Target, dihydroneopterin aldolase from Alphaproteobacteria: MIRKQRSIAVENLVVSASIGIYPHEHEAPQRVRLSFDAEVALPDSLSDDFSNVLSYEVFVNTARAMMLEGHFNLLETLVDELADRVFSDTRMISLRVKGEKLDVFEDAESASVTVTLSREP

Starting binder, a 114-residue nanobody numbered sequentially: DVQLQESGGGLVQAGGSLRLSCAASGSTDSILWYGWWRQAPGKEREFVARILKSGDTYLADSVKGRFTISIDSAENTLALQMNRLKPEDTAVYYCFAADTDLYWGQGTQVTVSS

The predicted pose of the binder on its target:
């Protein structure tokens, strides 16, 4: 018997965000890098029909729309809210979202928060 | 691919008011931020105010309570209402917009006489 698991992902999506608690963080946007990885339910039948599959476009569309909604004080809040919105589709069995601030430290590539969500059986 | 054009600058007496406008054109759908910076003679450019597409505003401490920033999203027109003006508000005022890039207007002169 062959068992199949399917994941969809978007890696290293860079968006411009209004984020941070310090005064200078209100004066200019910052680069935030987002990565999504989700395990998705398999459809009951084989079909070359996009209506039967969850599109990884949901990650990008949700992220871009959310960045336009306002200022986030904490990266944790941004990543938590983004994960909660994306995970509302029940075809998604588990989800990992990583958010990175790219401009925090001159000598580090990023500072990051990662959230993992899964459904209980 | 965003163009910004300021207007409304001029000479005003201390204590007076002035309203600056900035018309934005081009690819504005992705713009997160609109705002104003200013540059006084011999000084570096200084943040004044910004407004997010959502309407969320932030003003520099030096202008809080005196300046108000607003945007008409339908007209893509940014405004800065400046009340109780002081001589130290004298500067060239630049409109700016931002997505992943920054876009600047040419600037408009505001002169506040004592």
């Amino acid at each position: 018997m062959i068992r199949k698991q399917r994941s969809i992902a978007v890696e290293n999506l860079v968006v411009s965000a209004s984020i941070g608690i310090y005064p200078h963080e209100h004066e200019a946007p910052q680069r935030v890098r987002l990565s999504f990885d989700a395990e998705v339910a398999l459809p009951d039948s084989l079909s070359d029909d996009f209506s039967n599959v969850l599109s990884y476009e949901v990650f990008v569309n949700t992220a871009r729309a959310m960045m336009l909604e306002g200022h986030f004080n904490l990266l944790e809040t941004l990543v938590d809210e983004l994960a909660d919105r994306v995970f509302s589709d029940t075809r998604m069995i588990s989800l990992r979202v990583k958010g990175e601030k790219l401009d925090v430290f001159e000598d580090a590539e990023s500072a990051s928060v990662t959230v993992t969500l899964s459904r209980e059986p | 691919d965003v163009q910004l054009q300021e207007s409304g600058g001029g000479l005003v007496q201390a204590g007076g008011s002035l309203r600056l406008s900035c018309a934005a054109s081009g690819s504005t759908d992705s713009i997160l931020w609109y705002g104003w910076w200013r540059q006084a003679p011999g000084k570096e450019r200084e943040f004044v105010a910004r407004i997010l597409k959502s309407g969320d505003t932030y003003l520099a401490d030096s202008v809080k309570g005196r300046f108000t920033i607003s945007i008409d999203s339908a007209e893509n027109t940014l405004a800065l209402q400046m009340n109780r003006l002081k001589p130290e508000d004298t500067a060239v005022y630049y409109c700016f917009a931002a997505d992943t890039d920054l876009y600047w207007g040419q600037g408009t002169q505001v002169t506040v006489s004592s």

The site on the target spanned a strand (Val14 to Ser16), loop residue Ser18, the helix and loop from Pro23 to Pro29, and a second helix and loop from Met67 to His71. Nothing was measured at the bench: all structures and outcomes were computed predictions. Each variant was built on and compared with the current lead, initially the starting binder. All mutations were in the binder.

Scored Ser30Ile with Asp56Arg. Predicted verdict: a large loss. Ser30 in CDR1 had only grazed target Leu68, and Asp56 in CDR2 had only grazed target His71, yet the variant had no reliable pose. Added bulk at the rim or the charge reversal may have interfered, but such marginal contacts did not explain the result.

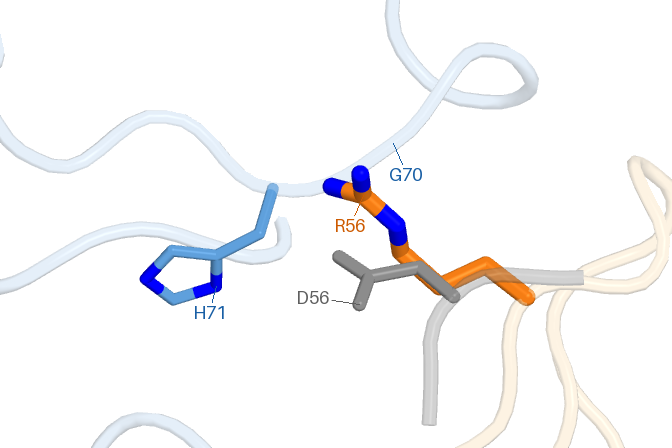
Asp56Arg beside target Gly70 and His71, with the old side chain gray, the new one orange and target residues blue. These views use one predicted model apiece and draw its polar contacts as dashes; only those that persist from model to model count as bonds in the text.

Per the run, Arg50Thr with Ser54Arg appeared to compromise predicted binding severely. In CDR2, Arg50 had hydrogen-bonded to target His26, including its backbone, and Ser54 to the backbone of target Glu69. No dependable pose remained. Threonine probably lacked the reach to replace arginine, though either mutation could have contributed.

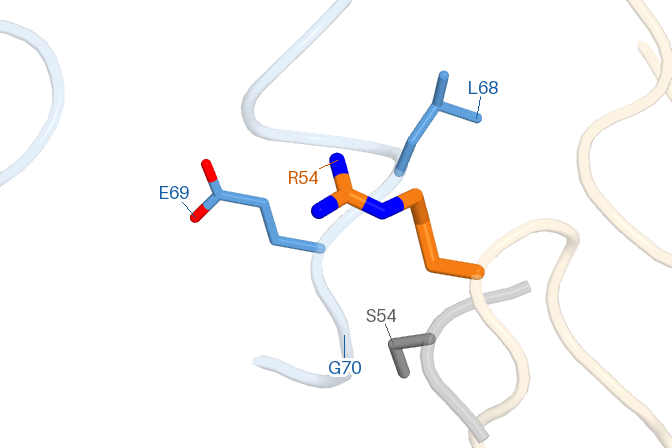
Ser54Arg beside target Leu68, Glu69 and Gly70.

Under Ser30Gly and Arg50Glu, the modelled affinity moved far downward. The binder could not be placed with confidence. Glycine removed a side chain that scarcely met target Leu68, while glutamate replaced the hydrogen-bond donor to target His26 with an acceptor. A negative charge near target Glu27 may also have been unfavorable.

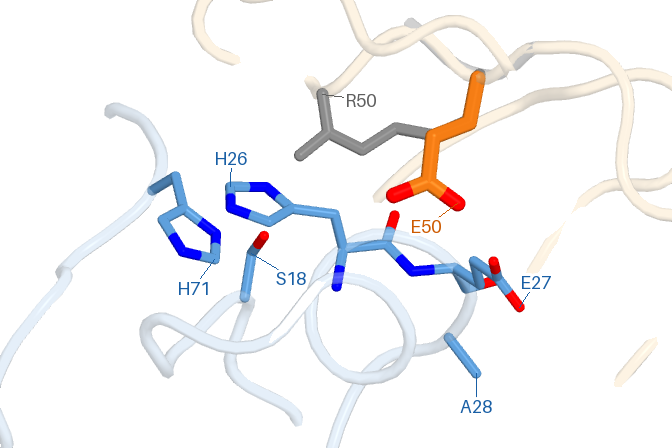
Arg50Glu, laid onto the earlier design's pose, near target His26, Glu27 and Ala28.

There was reason to expect that Leu32Val with Trp33Met made binding stronger. In CDR1, Leu32 had rested against target Ala17, Ser18 and Leu68, whereas Val32 lay against Ser16. Trp33 had covered target Ser18 and His26 through Pro29, whereas Met33 kept to Ala28 and Pro29. The smaller pair may have let the loop settle more comfortably despite touching less of the target. This variant became the current lead.

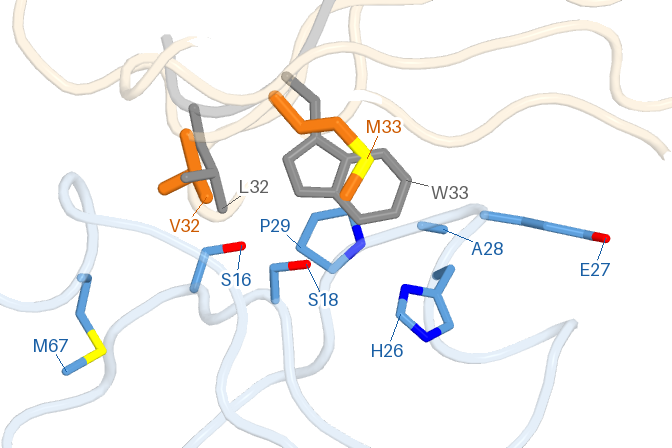
Leu32Val and Trp33Met with target Ser16, Ser18 and His26 through Pro29.

Scored Asp56Gln with Ala98Val. Predicted verdict: a large loss. Asp56 had been at the edge of target His71, and Ala98 in CDR3 had sat against target Pro29. The variant gave no trustworthy pose. A branched side chain may not have fitted where a methyl group met the proline ring, although the loss of Asp56 could also have mattered.

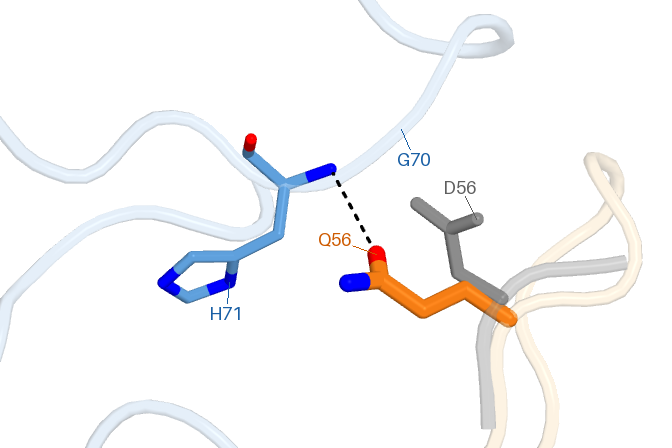
Asp56Gln beside target Gly70 and His71.

Leu52Tyr with Tyr58Asn appeared to weaken predicted binding greatly. In CDR2, Leu52 had nestled against target Ser18, Gly70 and His71, and Tyr58 against target His26. No reliable complex emerged. The new ring may have crowded the first patch, while the short asparagine offered less surface to the second.

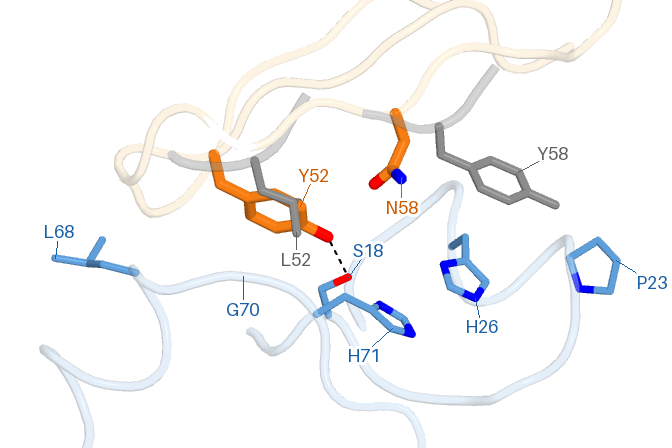
Leu52Tyr and Tyr58Asn with target Ser18, His26, Gly70 and His71.

With Lys53Arg and Leu102Asn, the computed affinity moved upward. Arg53 in CDR2 lay against target Leu68 as lysine had, and position 102 in CDR3 made no lasting target contact before or after. Framework Trp37 gained a contact with target Glu27. That suggested a small shift in seating, but the contacts did not show which mutation helped. Both were carried forward in the current lead.

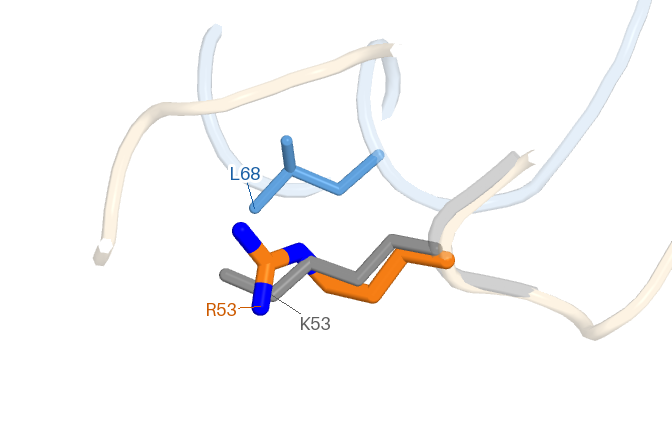
Lys53Arg beside target Leu68.

Met33Val with Ser54Tyr was expected to make binding much weaker. In the current lead, Met33 lay along target Glu27, Ala28 and Pro29, while Ser54 only brushed target Leu68, Glu69 and Gly70. The variant had no credible pose. Valine may have been too short to cover the methionine's patch, or tyrosine too bulky for the end of the target helix.

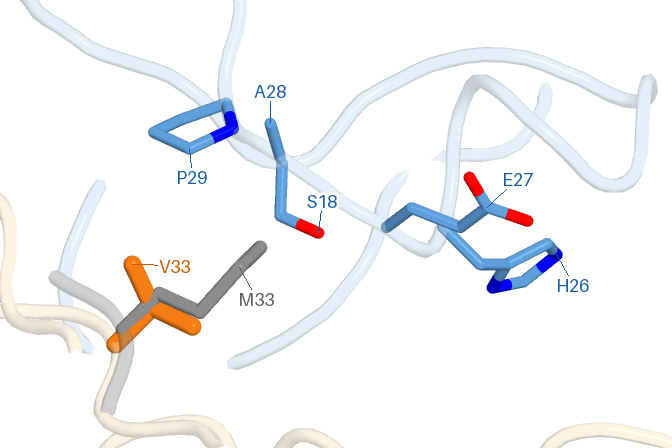
Met33Val, laid onto the earlier design's pose, near target Glu27, Ala28 and Pro29.

Scored Val32Tyr with Arg53Lys. Predicted verdict: a large loss. Val32 had touched only target Ser16. Tyr32 hydrogen-bonded to that serine and to the backbone of Ala17, and also reached Ser18 and Leu68. Lys53 kept the contact with target Leu68, but binder Thr100 lost its contact with target Val15. The ring may have gained its contacts at the cost of lifting CDR3 off the strand.

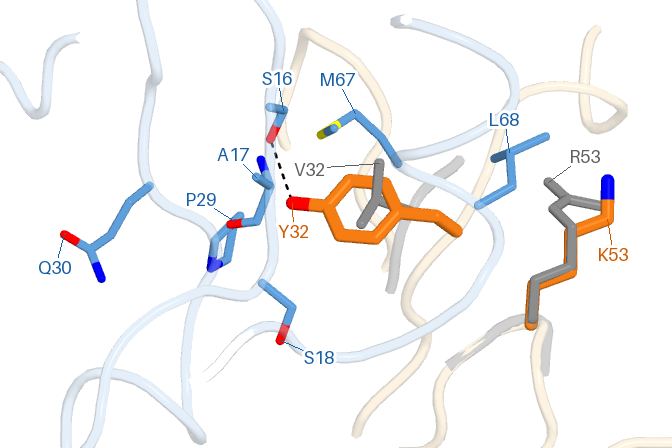
Val32Tyr and Arg53Lys with target Ser16, Ala17, Ser18 and Leu68.

Per the run, Leu52Thr with Tyr58Leu appeared to cut predicted binding sharply. Thr52 only skimmed target Gly70, giving up leucine's contacts with Ser18 and His71, while Leu58 still met target His26. Binder Arg50 lost a hydrogen bond to His26, and Trp37 left target Glu27. Binder Ser54, Phe96 and Thr100 gained contacts with target Glu69, Ala28 and Val14, respectively, but these apparently did not compensate.

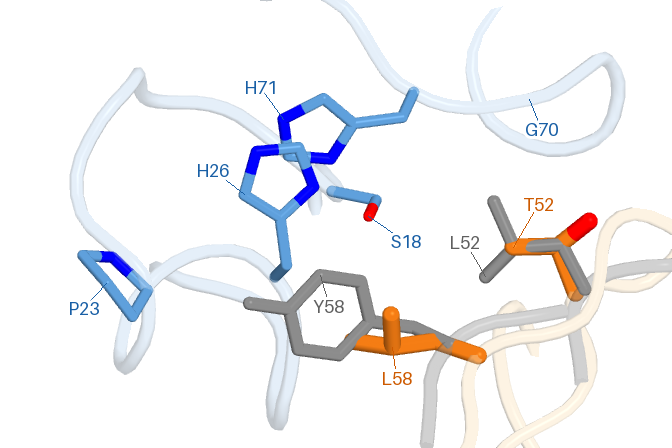
Leu52Thr and Tyr58Leu with target Ser18, His26, Gly70 and His71.

Under Arg53Gln and Tyr58Phe, the modelled affinity hardly moved. Gln53 had only a faint contact with target Leu68, while Phe58 stayed against target His26 and added Pro23. The tyrosine hydroxyl seemed dispensable, although a gain and a loss could have cancelled. The current lead was retained.

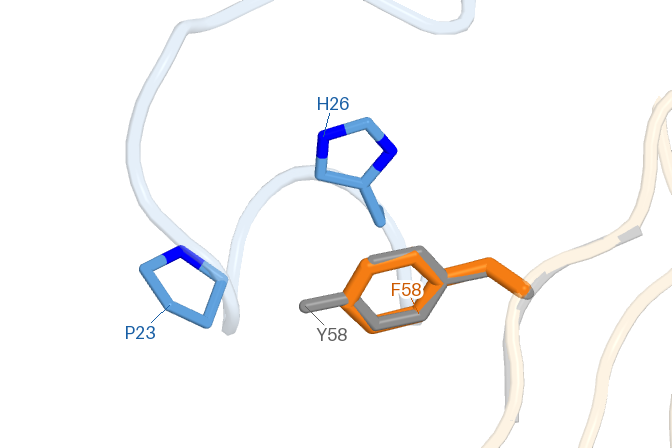
Tyr58Phe beside target Pro23 and His26.

There was reason to expect that Arg53Met with Phe96Tyr made binding neither stronger nor weaker. Met53 loosened the contact with target Leu68. In CDR3, Phe96 had rested on target Pro29, whereas Tyr96 only grazed Glu27, Ala28 and Pro29. Neither original contact seemed to bear much load, and the current lead stood.

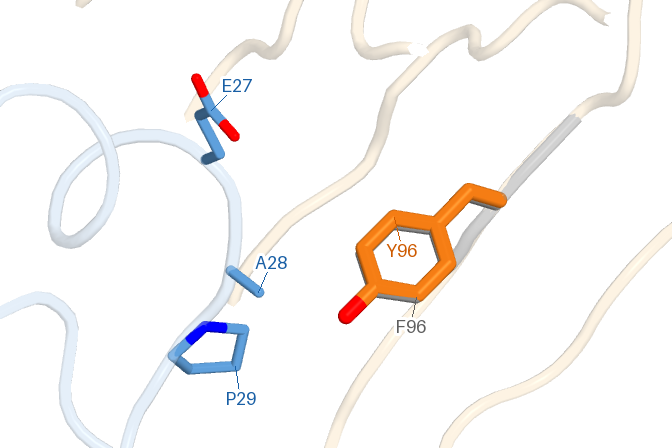
Phe96Tyr beside target Glu27, Ala28 and Pro29.

Scored Arg50Leu with Thr100Ser. Predicted verdict: a large loss. The pose became unreliable. Leucine could not supply the side-chain hydrogen bonds of Arg50 to target His26, and serine lacked a methyl group that Thr100 in CDR3 could offer target Val15. Three different replacements of Arg50 had now accompanied this outcome, which implicated the arginine without isolating it.

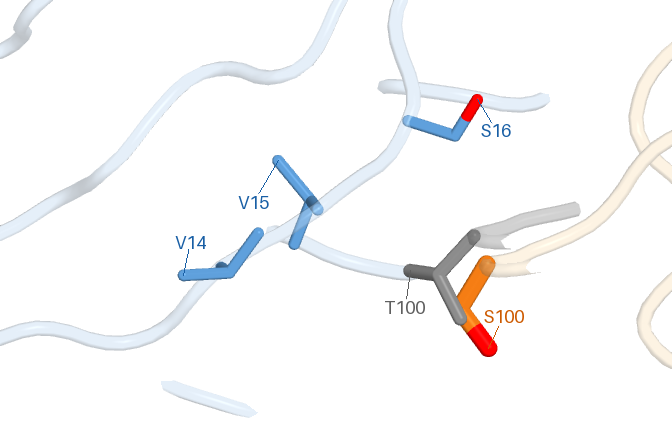
Thr100Ser, laid onto the earlier design's pose, near target Val14, Val15 and Ser16.

Val32Leu with Met33Arg appeared to compromise predicted binding heavily. Val32 had rested on target Ser16, and Met33 on target Glu27 through Pro29, but the variant had no dependable placement. Leucine at 32 had been compatible with the starting pose, so the likelier cause was a charged arginine pressed against nonpolar Ala28 and Pro29.

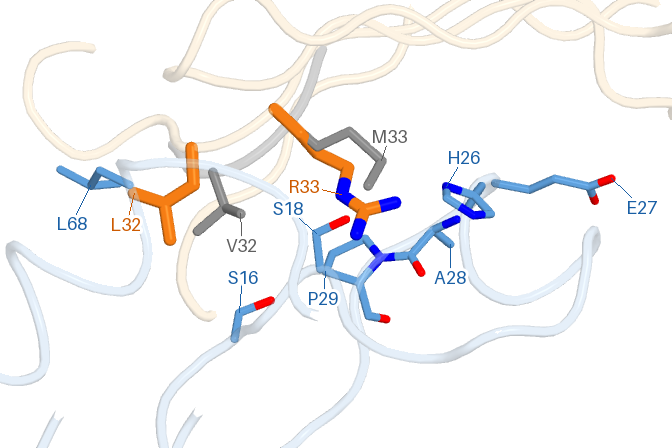
Val32Leu and Met33Arg, laid onto the earlier design's pose, near target Ser16, Glu27, Ala28 and Pro29.

Under Ser54Asn and Thr100Val, the computed affinity moved upward. Where Ser54 had made only glancing contacts, Asn54 lay against target Glu69 and hydrogen-bonded to its backbone. Val100 kept threonine's contact with target Val15, with a methyl in place of the hydroxyl. An amide suited to backbone at a helix end and a nonpolar group facing a valine were both plausible sources of the gain. This variant became the current lead.

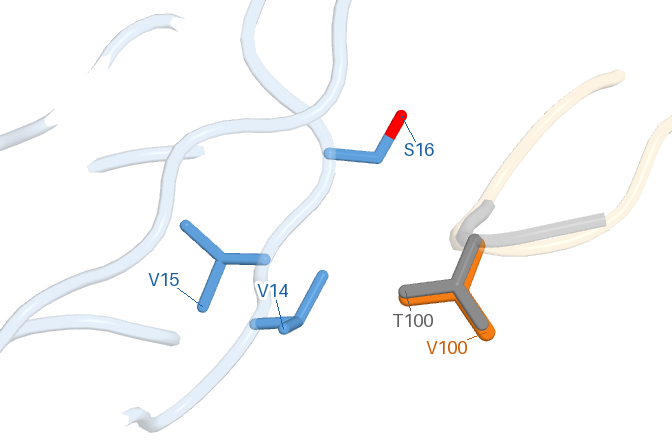
Thr100Val beside target Val14, Val15 and Ser16.

Asn54Gln with Tyr58Arg was expected to make binding weaker. Gln54 still touched target Glu69 but lost the backbone hydrogen bond, perhaps because its amide sat one carbon farther out. Arg58 stayed against target His26 and added a hydrogen bond to it, and binder Phe96 regained contact with target Pro29. Those additions apparently did not offset what was removed.

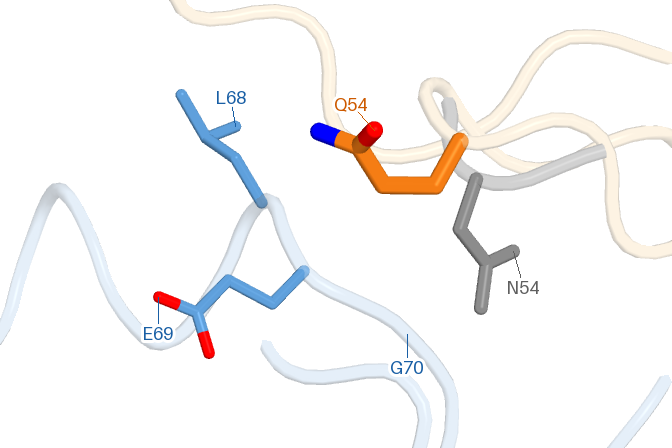
Asn54Gln beside target Leu68, Glu69 and Gly70.

Scored Asn54Arg with Tyr58Thr. Predicted verdict: a loss. Arg54 lay against target Glu69 without the backbone hydrogen bond, and formed no salt bridge despite the opposite charges. Thr58 still touched target His26, and binder Phe96 again met target Pro29. The missing bond, the missing aromatic ring, or both could have accounted for the decline.

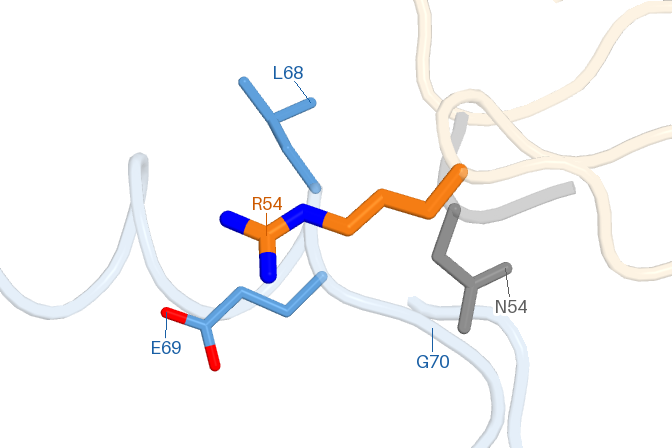
Asn54Arg beside target Leu68, Glu69 and Gly70.

Per the run, Leu52Ile with Ala98Leu appeared to reduce predicted binding drastically. No convincing pose was found. Isoleucine branches closer to the backbone than leucine and may have fitted poorly against target Ser18, Gly70 and His71. Leu98, like Val98 earlier, put more bulk where alanine had met target Pro29.

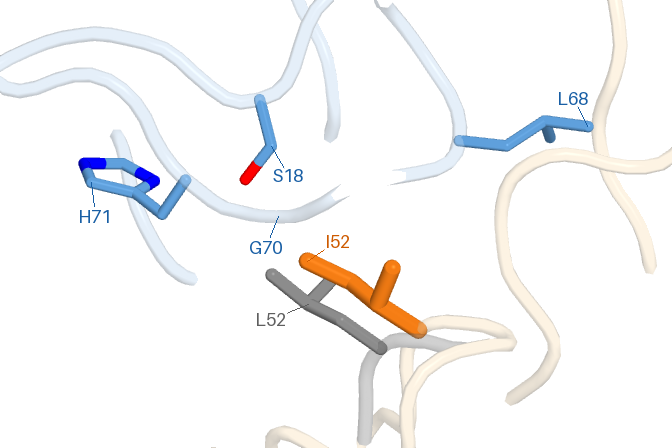
Leu52Ile beside target Ser18, Gly70 and His71.

With Asn54Ser and Tyr58Gln, the modelled affinity moved downward. Ser54 lost the hydrogen bond to the backbone of target Glu69 and only brushed Leu68 through Gly70. Gln58 remained against target His26, and binder Phe96 touched target Pro29. As in the other variants that changed both Asn54 and Tyr58, the cost of the lost bond could not be separated from that of the lost ring.

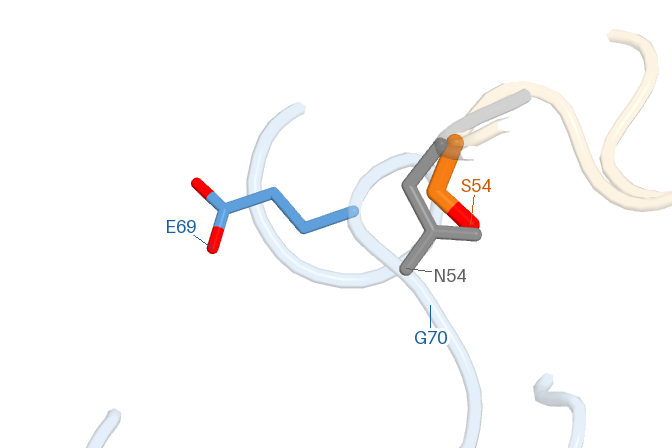
Asn54Ser beside target Glu69 and Gly70.

The best design overall carried Leu32Val, Trp33Met, Lys53Arg, Ser54Asn, Thr100Val and Leu102Asn. Its modelled interface was confident, and it was predicted to bind far better than the starting binder.

Final sequence: DVQLQESGGGLVQAGGSLRLSCAASGSTDSIVMYGWWRQAPGKEREFVARILRNGDTYLADSVKGRFTISIDSAENTLALQMNRLKPEDTAVYYCFAADVDNYWGQGTQVTVSS

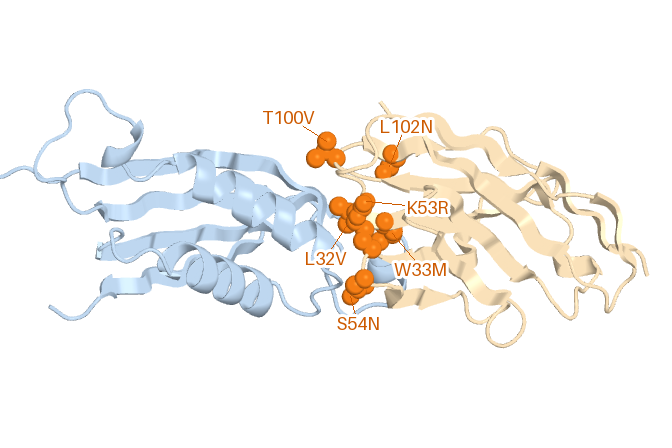
The whole final complex, with the target pale blue, the binder pale orange and the side chains that differ from the start as orange spheres.

Because mutations came in pairs, the preferences at single positions remained inferences. The predictions favored a binder that held target His26 with a long hydrogen-bond donor, Arg50, and an aromatic ring at 58, either tyrosine or phenylalanine. At the second helix and loop, they favored leucine at 52 against target Ser18, Gly70 and His71, and a short amide, Asn54, to reach the backbone of target Glu69. Position 53, beside target Leu68, was more tolerant.

Elsewhere the predictions favored modest nonpolar side chains: Val32 on target Ser16, Val100 on target Val15, and flexible Met33 with small Ala98 around target Pro29. Binder Asp99 bonded through its backbone to target Ser16, and framework Trp37 and Phe47 lay against target Glu27, though none of these three was varied. The changes to avoid, on these predictions, were replacing Arg50, Leu52 or Asp56, enlarging Ala98, and placing a large ring at 32 or a charged or short branched residue at 33. At this site, a close fit seemed to matter more than additional contacts.